# Shaping a nanobody against a peptidylprolyl isomerase

Our target is a protostome peptidylprolyl isomerase, an enzyme that speeds cis–trans switching of the peptide bond preceding proline.

Target sequence: MGVTIEELSPGDGRTFPKKGQLVVVHYTGTLDNGDVFDSSRDRGVPFKFHLGKGEVIKGWEEGIAKMSVGQRARLTCSPDYAYGNRGHPGVIPPKATLRFDVELLRLE

Starting nanobody: EVQLQASGGGFVQPGGSLRLSCAASGYTIRSFAMGWFRQAPGKEREFVSAINSGSEVSTYYADSVKGRFTISRDNSKNTVYLQMNSLRAEDTATYYCAPLIVARRDSYRIAEDYWGQGTQVTVSS

Computed backbone of the complex, before any changes:
């Protein structure tokens, strides 16, 4: 329920993001039909956000907080943990499950 | 290194038309929803329109431009377009394009670090 985490490769197992830290990741996001909707890897620039500040969708707030530095994982975010019944018009359809291949690069 | 360059702005009379282009370099736009934003002097940057990256095209428009503006994309030219018709004085602004970052809440309003130089649209009689 909410967000599930499938490890793709391990992190250090000891350095986890804390509220207020700047989290640096690479990610690729896909819909159930396989369409990629966003990728920091394709942009060539890591994505940064502050954990616990409401900057990112709920699936990321909860899922990435459970990853250690260096870990790569697939987060599967139910609609409630993403954009819900309304979706994100012109971007994400209503009631979409979002999948993210996330690599936690570092904390700053 | 990602760069987005908006162009095609200019001076136009009310009721006129302009076609803006946004070319990306350093990455391909095929995998991204893309948006147009604008900022008038003394105002905050506001959302204008979005187009998805998916195999089934979906577009969305702010109420203030719906029916007058049309967003489109040409992935082979790595370019997004904004056709602006029936222009009004209130459309005067610098127009910017940006990839929409889905993990970020309110991506319509918080898309930052990826802003290129905008293109000025001035609608005046």
């Amino acid at each position: 329920m909410g967000v599930t985490i499938e490890e793709l490769s391990p992190g250090d197992g000891r350095t986890f993001p804390k509220k207020g830290q700047l989290v640096v990741v690479h990610y690729t996001g896909t819909l159930d039909n396989g369409d990629v909707f966003d990728s920091s890897r394709d942009r060539g620039v890591p994505f940064k956000f502050h954990l616990g500040k409401g900057e990112v969708i709920k699936g990321w707030e909860e899922g990435i907080a459970k990853m250690s530095v260096g870990q790569r994982a697939r987060l599967t975010c139910s609609p409630d943990y993403a954009y819900g019944n309304r979706g994100h018009p012109g971007v994400i359809p209503p009631k979409a499950t979002l999948r993210f291949d996330v690599e936690l690069l570092r904390l700053e | 290194e990602v760069q987005l360059q908006a162009s095609g702005g200019g001076f136009v009379q009310p009721g006129g038309s302009l076609r803006l282009s946004c070319a990306a370099s350093g990455y391909t736009i095929r995998s991204f929803a893309m948006g147009w934003f604008r900022q008038a002097p003394g105002k905050e940057r506001e959302f204008v329109s979005a187009i998805n990256s998916g195999s089934e095209v979906s577009t969305y428009y702010a109420d203030s431009v719906k029916g007058r503006f049309t967003i489109s994309r040409d992935n082979s030219k790595n370019t997004v377009y904004l056709q602006m018709n029936s222009l009004r004085a209130e459309d005067t602004a610098t127009y910017y394009c940006a990839p929409l970052i889905v993990a970020r809440r309110d991506s319509y309003r918080i898309a930052e670090d990826y802003w290129g130089q905008g293109t000025q649209v001035t609608v005046s009689s």

The site is an aromatic pocket, lined by the target's Tyr27, Phe47, Trp60 and Phe100. Around it lie a largely polar stretch from Asp35 to Arg43 and a loop from His88 to Ile92. Numbering is sequential along each chain, with no antibody scheme.

Every structure and outcome here is a computed prediction, not a measurement. We compare each design with the best so far, the working design. Mutations are always in the binder, and the partners they touch belong to the target.

## 1. Tyr27→Glu and Tyr108→Ser

The binder's Tyr27, in CDR1, grazes Asp42. Tyr108, in CDR3, rests against His88, Pro89 and Val91 and hydrogen-bonds to Pro89's backbone. If we apply both mutations, predicted binding goes down sharply. No reliable pose emerges. Charge repulsion and the missing ring at 108 are both plausible causes.

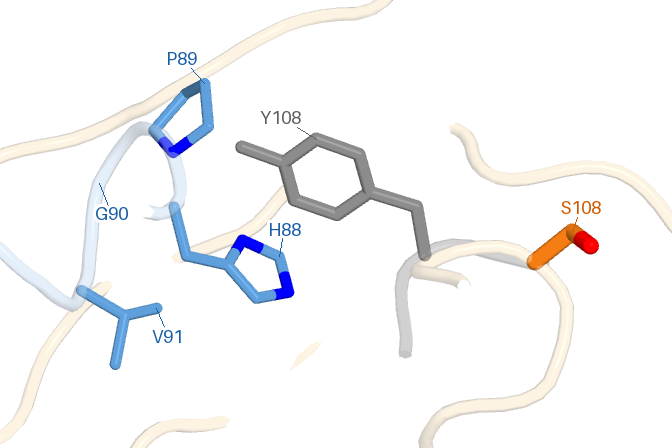
Tyr108→Ser near His88, Pro89 and Val91, with the old side chain gray, the new one orange and target residues blue. Throughout, dashed lines are the polar contacts of just the one model drawn; the description keeps to bonds found in a majority of the models.

## 2. Phe32→Tyr and Tyr108→Leu

Phe32, in CDR1, lies against Asp38, Ser39, Asp42 and Arg43, while Tyr108 covers the His88 loop. Once these mutations are in, the binder is predicted to hold the target far more loosely. Again the pose is uncertain, and we cannot apportion blame.

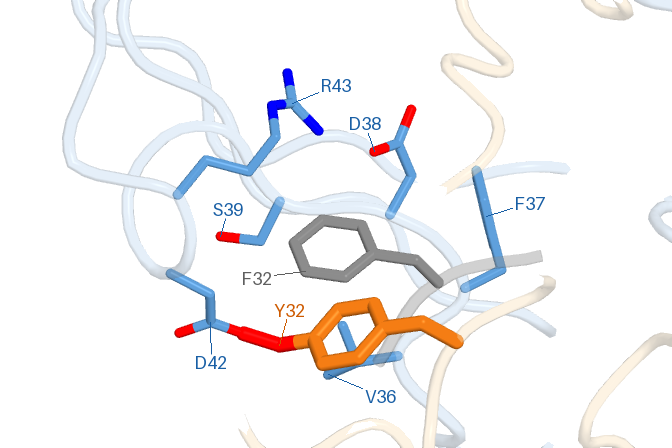
Phe32→Tyr beside the target's Asp38, Ser39, Asp42 and Arg43.

## 3. Ser55→Met

Ser55, in CDR2, hydrogen-bonds to Asp35 through both side chain and backbone. Methionine versus the working design: the predicted advantage goes to the working design. Met55 only brushes Asp35, probably because a greasy side chain has no hydrogen bond to offer a carboxylate.

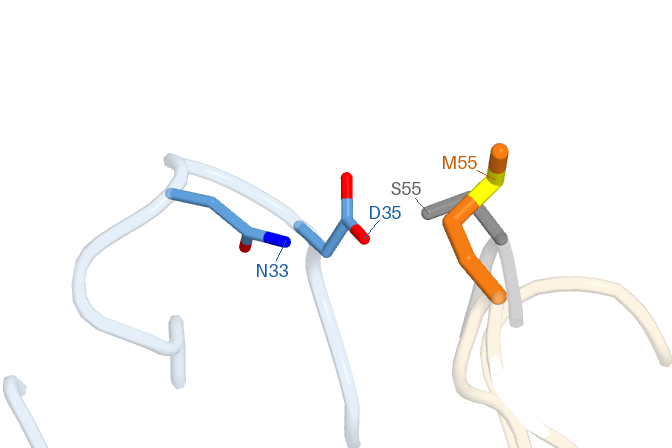
Ser55→Met near the target's Asn33 and Asp35.

## 4. Tyr108→His

Now we change the ring over His88, Pro89 and Val91 by itself. What this does, basically, is reduce predicted binding. His108 makes no lasting contact, although the binder's Ser107 now touches His88. The smaller ring likely lacks tyrosine's reach.

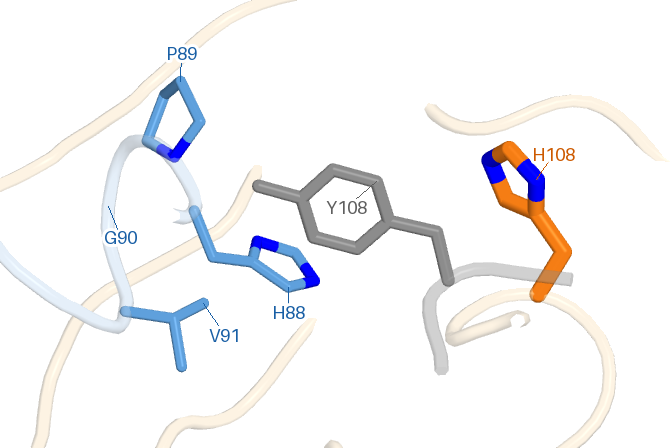
Tyr108→His beside the target's His88 to Val91.

## 5. Tyr114→Trp

Tyr114, at the end of CDR3, leans on Arg43. Following this mutation, the target is predicted to be bound about as well as before. Tryptophan finds no stable partner, so that contact seems to count for little here. We keep tyrosine.

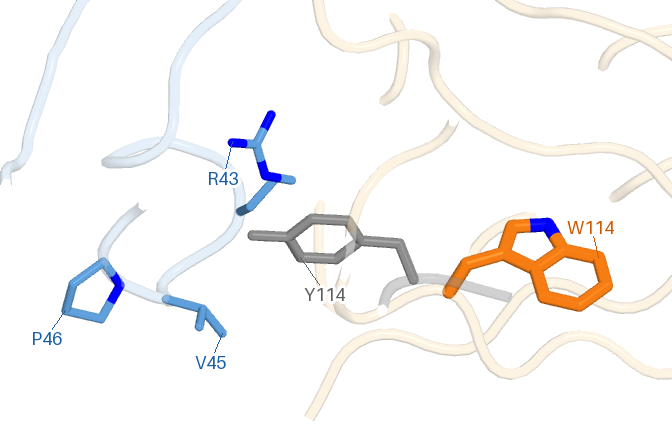
Tyr114→Trp near the target's Arg43, Val45 and Pro46.

## 6. Phe32→Tyr

This time we only add a hydroxyl to the ring lying against Asp38, Ser39, Asp42 and Arg43. This binder should bind less avidly than the working design. Tyr32 retains only Asp38, and the binder's Ile101 leaves Arg43, suggesting too little room. The loss is milder than in design 2, so Leu108 probably contributed there.

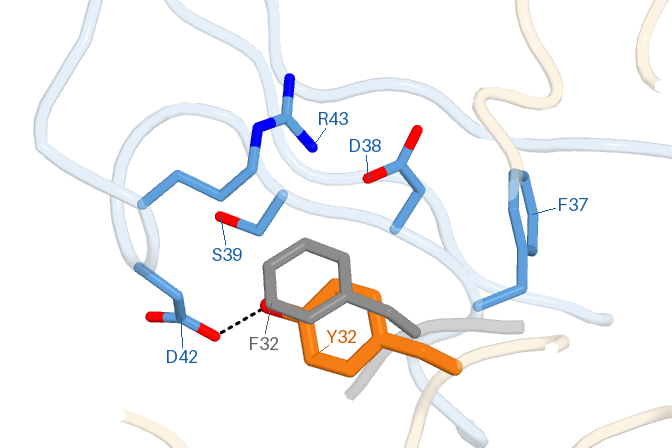
Phe32→Tyr with the target's Asp38, Ser39, Asp42 and Arg43.

## 7. Ser55→Glu

We return to the serine that hydrogen-bonds to Asp35. If we put glutamate there, predicted binding falls steeply. There is no trustworthy pose to inspect, but two neighboring carboxylates would be expected to repel.

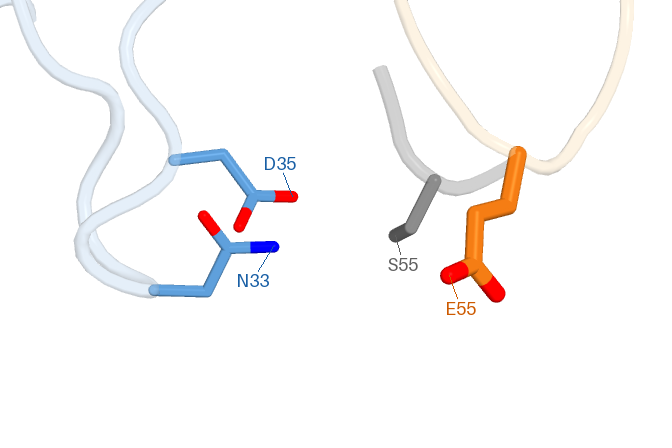
Ser55→Glu near the target's Asn33 and Asp35.

## 8. Phe32→Asn

Here a small amide replaces the ring against Asp38, Ser39, Asp42 and Arg43. Once it is adopted, the binder is predicted to bind more tightly, and this becomes our working design.

Asn32 hydrogen-bonds to Asp38, and the binder's Ala33 pairs with Phe37, backbone to backbone. Pro99 replaces Ile101 against Arg43, while Asn52 loses Val91. A smaller, polar residue apparently lets CDR1 settle against this polar surface.

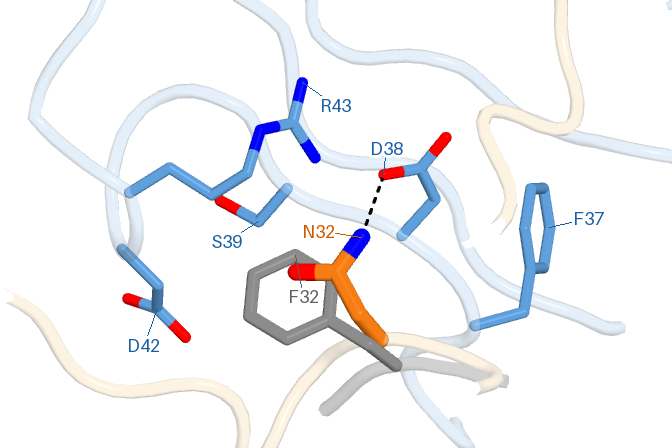
Phe32→Asn beside the target's Phe37, Asp38 and Arg43.

## 9. Ser107→Gly and Tyr108→Gln

Ser107 now hydrogen-bonds to His88, while Tyr108 touches His88 and bonds to Pro89's backbone. This pair versus the working design: the prediction favors the working design. Gly107 has no persistent contact and Gln108 merely skims His88. Either change could explain the weakened grip.

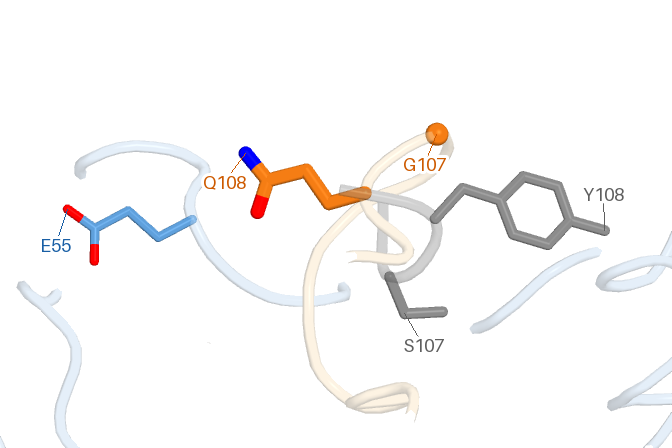
Ser107→Gly and Tyr108→Gln with the target's Glu55, the old binder superimposed on the new pose.

## 10. Ala103→Val and Arg104→Tyr

In CDR3, Ala103 touches Trp60 and pairs with Ile57's backbone. Arg104 lies against Phe47 and hydrogen-bonds to Lys48's backbone and to Tyr83. What the pair does is boost predicted binding, so we carry both forward.

Val103 keeps the Ile57 bond, reaches the target's Tyr27, Phe47, Trp60 and Phe100, and takes over from Val102 a backbone bond to Tyr83. Tyr104 keeps Phe47 and Tyr83 but drops Lys48. Elsewhere, Asn52 and Val102 gain contact with Val91, and Ser107 loses its side-chain bond to His88. Better pocket filling is a likely reason, though this design cannot separate the mutations.

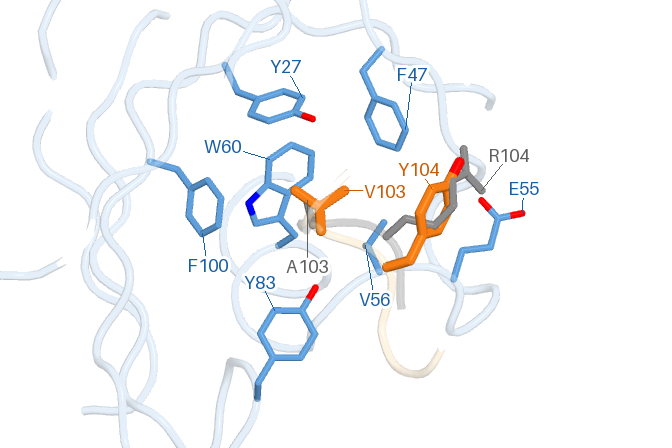
Ala103→Val and Arg104→Tyr among the target's Tyr27, Phe47, Trp60, Tyr83 and Phe100.

## 11. Asn52→Val

Asn52, in CDR2, touches Val91 and pairs with Gly90's backbone. Following this mutation, the target is predicted to be bound far worse. Valine still touches Val91, but the Gly90 bond disappears, as do Ser31's bond to Asp38 and Ser53's to Val36. New contacts elsewhere don't compensate. The branched side chain may shift both CDR1 and CDR2.

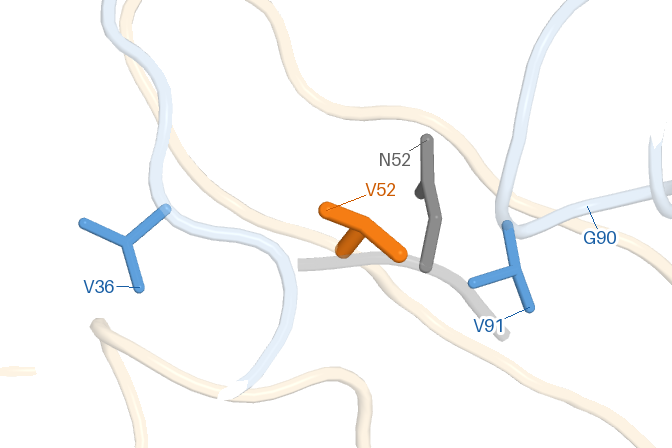
Asn52→Val near the target's Val36, Gly90 and Val91.

## 12. Ser55→Arg and Val103→Ala

Ser55 bonds to Asp35, and Val103 fills the aromatic pocket. The binder with both mutations should bind much less avidly. Arg55 forms a salt bridge with Asp35 and bonds to Asn33's backbone, but Ala103 no longer reaches the target's Tyr27 or Phe100. The emptier pocket is our main suspect.

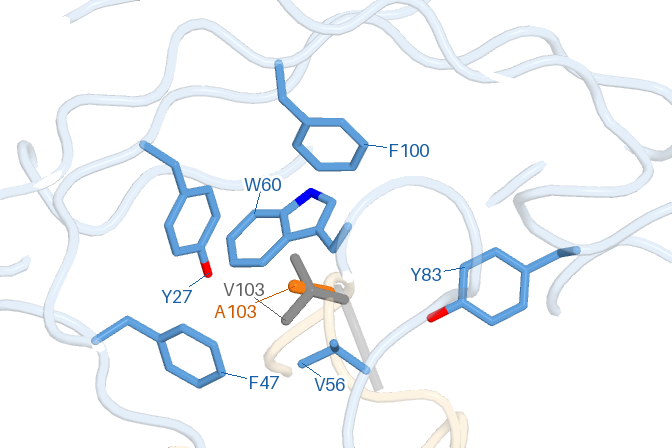
Val103→Ala amid the target's Tyr27, Phe47, Trp60 and Phe100.

## 13. Ser55→Arg

Now only Asp35's serine partner changes. If we apply this mutation alone, predicted binding stays about flat, and we keep serine. Arginine makes the same salt bridge and Asn33 bond, perhaps offset by the cost of immobilizing a long side chain. That points to Val103→Ala as the cause of the loss in design 12.

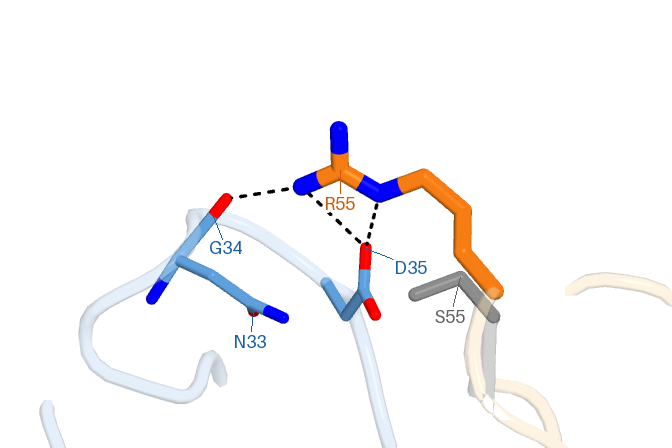
Ser55→Arg beside the target's Asn33, Gly34 and Asp35.

## 14. Val102→Arg

Val102, in CDR3, nestles among Phe37, Asp38, Tyr83, Val91 and Ile92. Once arginine is there, the modelled binding is far looser. Arg102 keeps most of these neighbors and adds hydrogen bonds, but the binder's Asn32 loses Asp38 and Ala33 loses Phe37. A bulky charge in this mostly hydrophobic niche probably displaces CDR1.

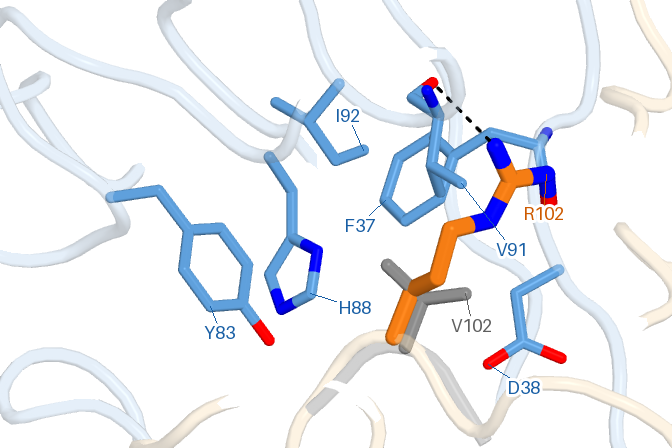
Val102→Arg among the target's Phe37, Asp38, Tyr83, Val91 and Ile92.

## 15. Ser31→Trp and Asn52→Gln

Ser31, in CDR1, touches Val36 and hydrogen-bonds to Asp42 and Asp38's backbone. Asn52 meets Gly90 and Val91. The pair versus the working design: a large predicted advantage to the working design. Trp31 lies against Val36 and Asp42 without either hydrogen bond, while Gln52 keeps the Gly90 bond. That hints at position 31, but neither mutation is isolated.

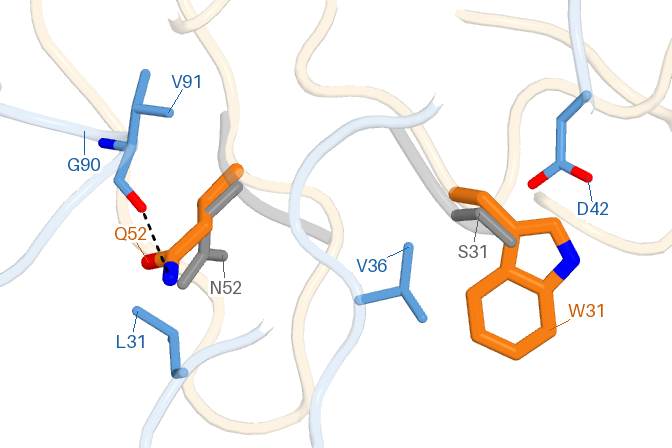
Ser31→Trp and Asn52→Gln near the target's Val36, Asp42, Gly90 and Val91.

## 16. Ser107→Gly

By now, Ser107 bonds to His88 through its backbone alone. What glycine does is raise predicted binding, and we adopt it. The bond is unchanged, so contacts don't explain the gain; glycine may ease strain in CDR3. Gln108 now looks the likelier problem in design 9, although the working design has changed since.

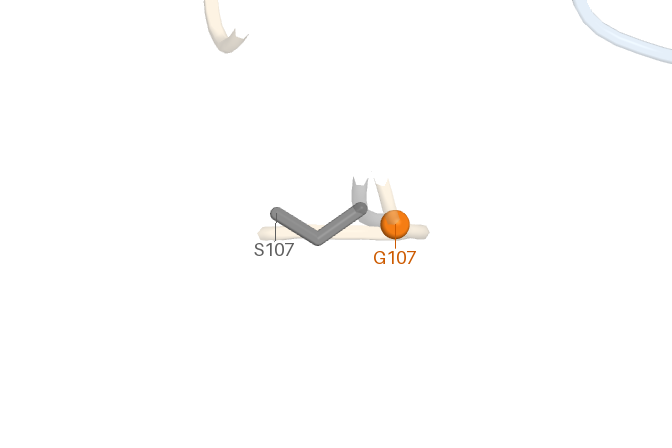
Ser107→Gly, with no target residue near enough to draw.

## 17. Ser58→Lys and Tyr114→His

Ser58, in CDR2, touches Gly90, and Tyr114 now both leans on and hydrogen-bonds to Arg43. Following these mutations, the target is predicted to be bound less well. Lys58 keeps Gly90, His114 trades Arg43 for Val45, and the binder's Asn52 loses Val91. Either mutation could be responsible, especially as Trp114 lost Arg43 at little cost earlier.

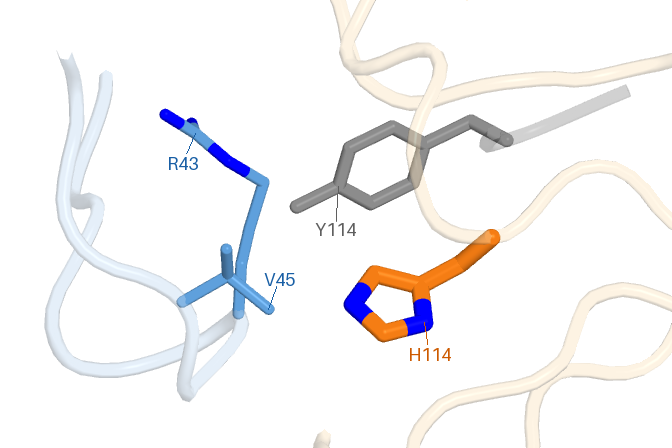
Tyr114→His near the target's Arg43 and Val45.

## 18. Tyr27→Asp

The binder's Tyr27 now rests against Asp42 and Arg43. With aspartate there, the binder should bind far less avidly. Asp27 sits close to Asp42, and the binder's Ser31 loses Val36 and its backbone bond to Asp38. Repulsion between like charges is the likely cause, and may also have affected Glu27 in design 1.

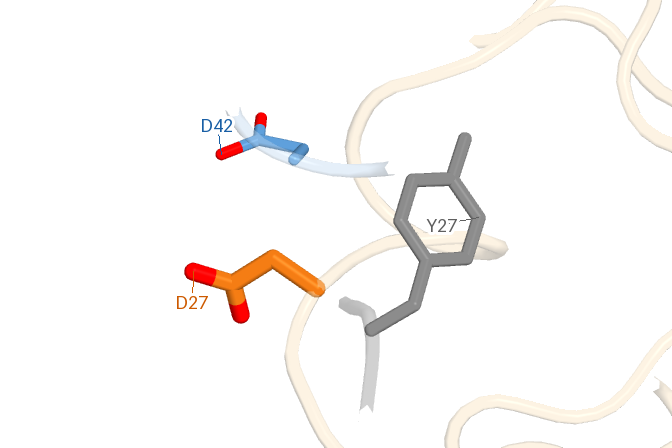
Tyr27→Asp near the target's Asp42, the old binder superimposed on the new pose.

## What this target wants

The best overall is design 16, carrying Phe32→Asn, Ala103→Val, Arg104→Tyr and Ser107→Gly. It is predicted to bind far better than the starting nanobody, with a confidently modelled interface.

Final sequence: EVQLQASGGGFVQPGGSLRLSCAASGYTIRSNAMGWFRQAPGKEREFVSAINSGSEVSTYYADSVKGRFTISRDNSKNTVYLQMNSLRAEDTATYYCAPLIVVYRDGYRIAEDYWGQGTQVTVSS

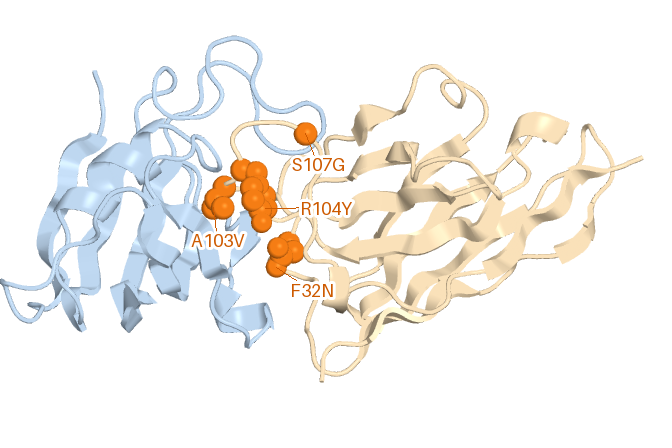
The final complex, with the target pale blue, the binder pale orange and the changed side chains as orange spheres.

At the center, the predictions favor compact hydrophobic side chains: the binder's Val102 in its niche and Val103 in the aromatic pocket. Tyr104 fits alongside, though its own contribution is untested. Over the target's His88 loop, they favor tyrosine at 108, preceded by glycine.

Along the polar rim, they favor small hydrogen-bonding residues, the binder's Ser31, Asn32 and Asn52, which preserve backbone pairing with the target. Position 55 suits a hydrogen-bond donor such as serine or arginine, and tyrosine serves well at 27.

They disfavor acids facing the target's Asp35 or Asp42 and, on the binder, methionine at 55, an aromatic ring at 32, valine at 52, arginine at 102, alanine at 103 and smaller residues at 108.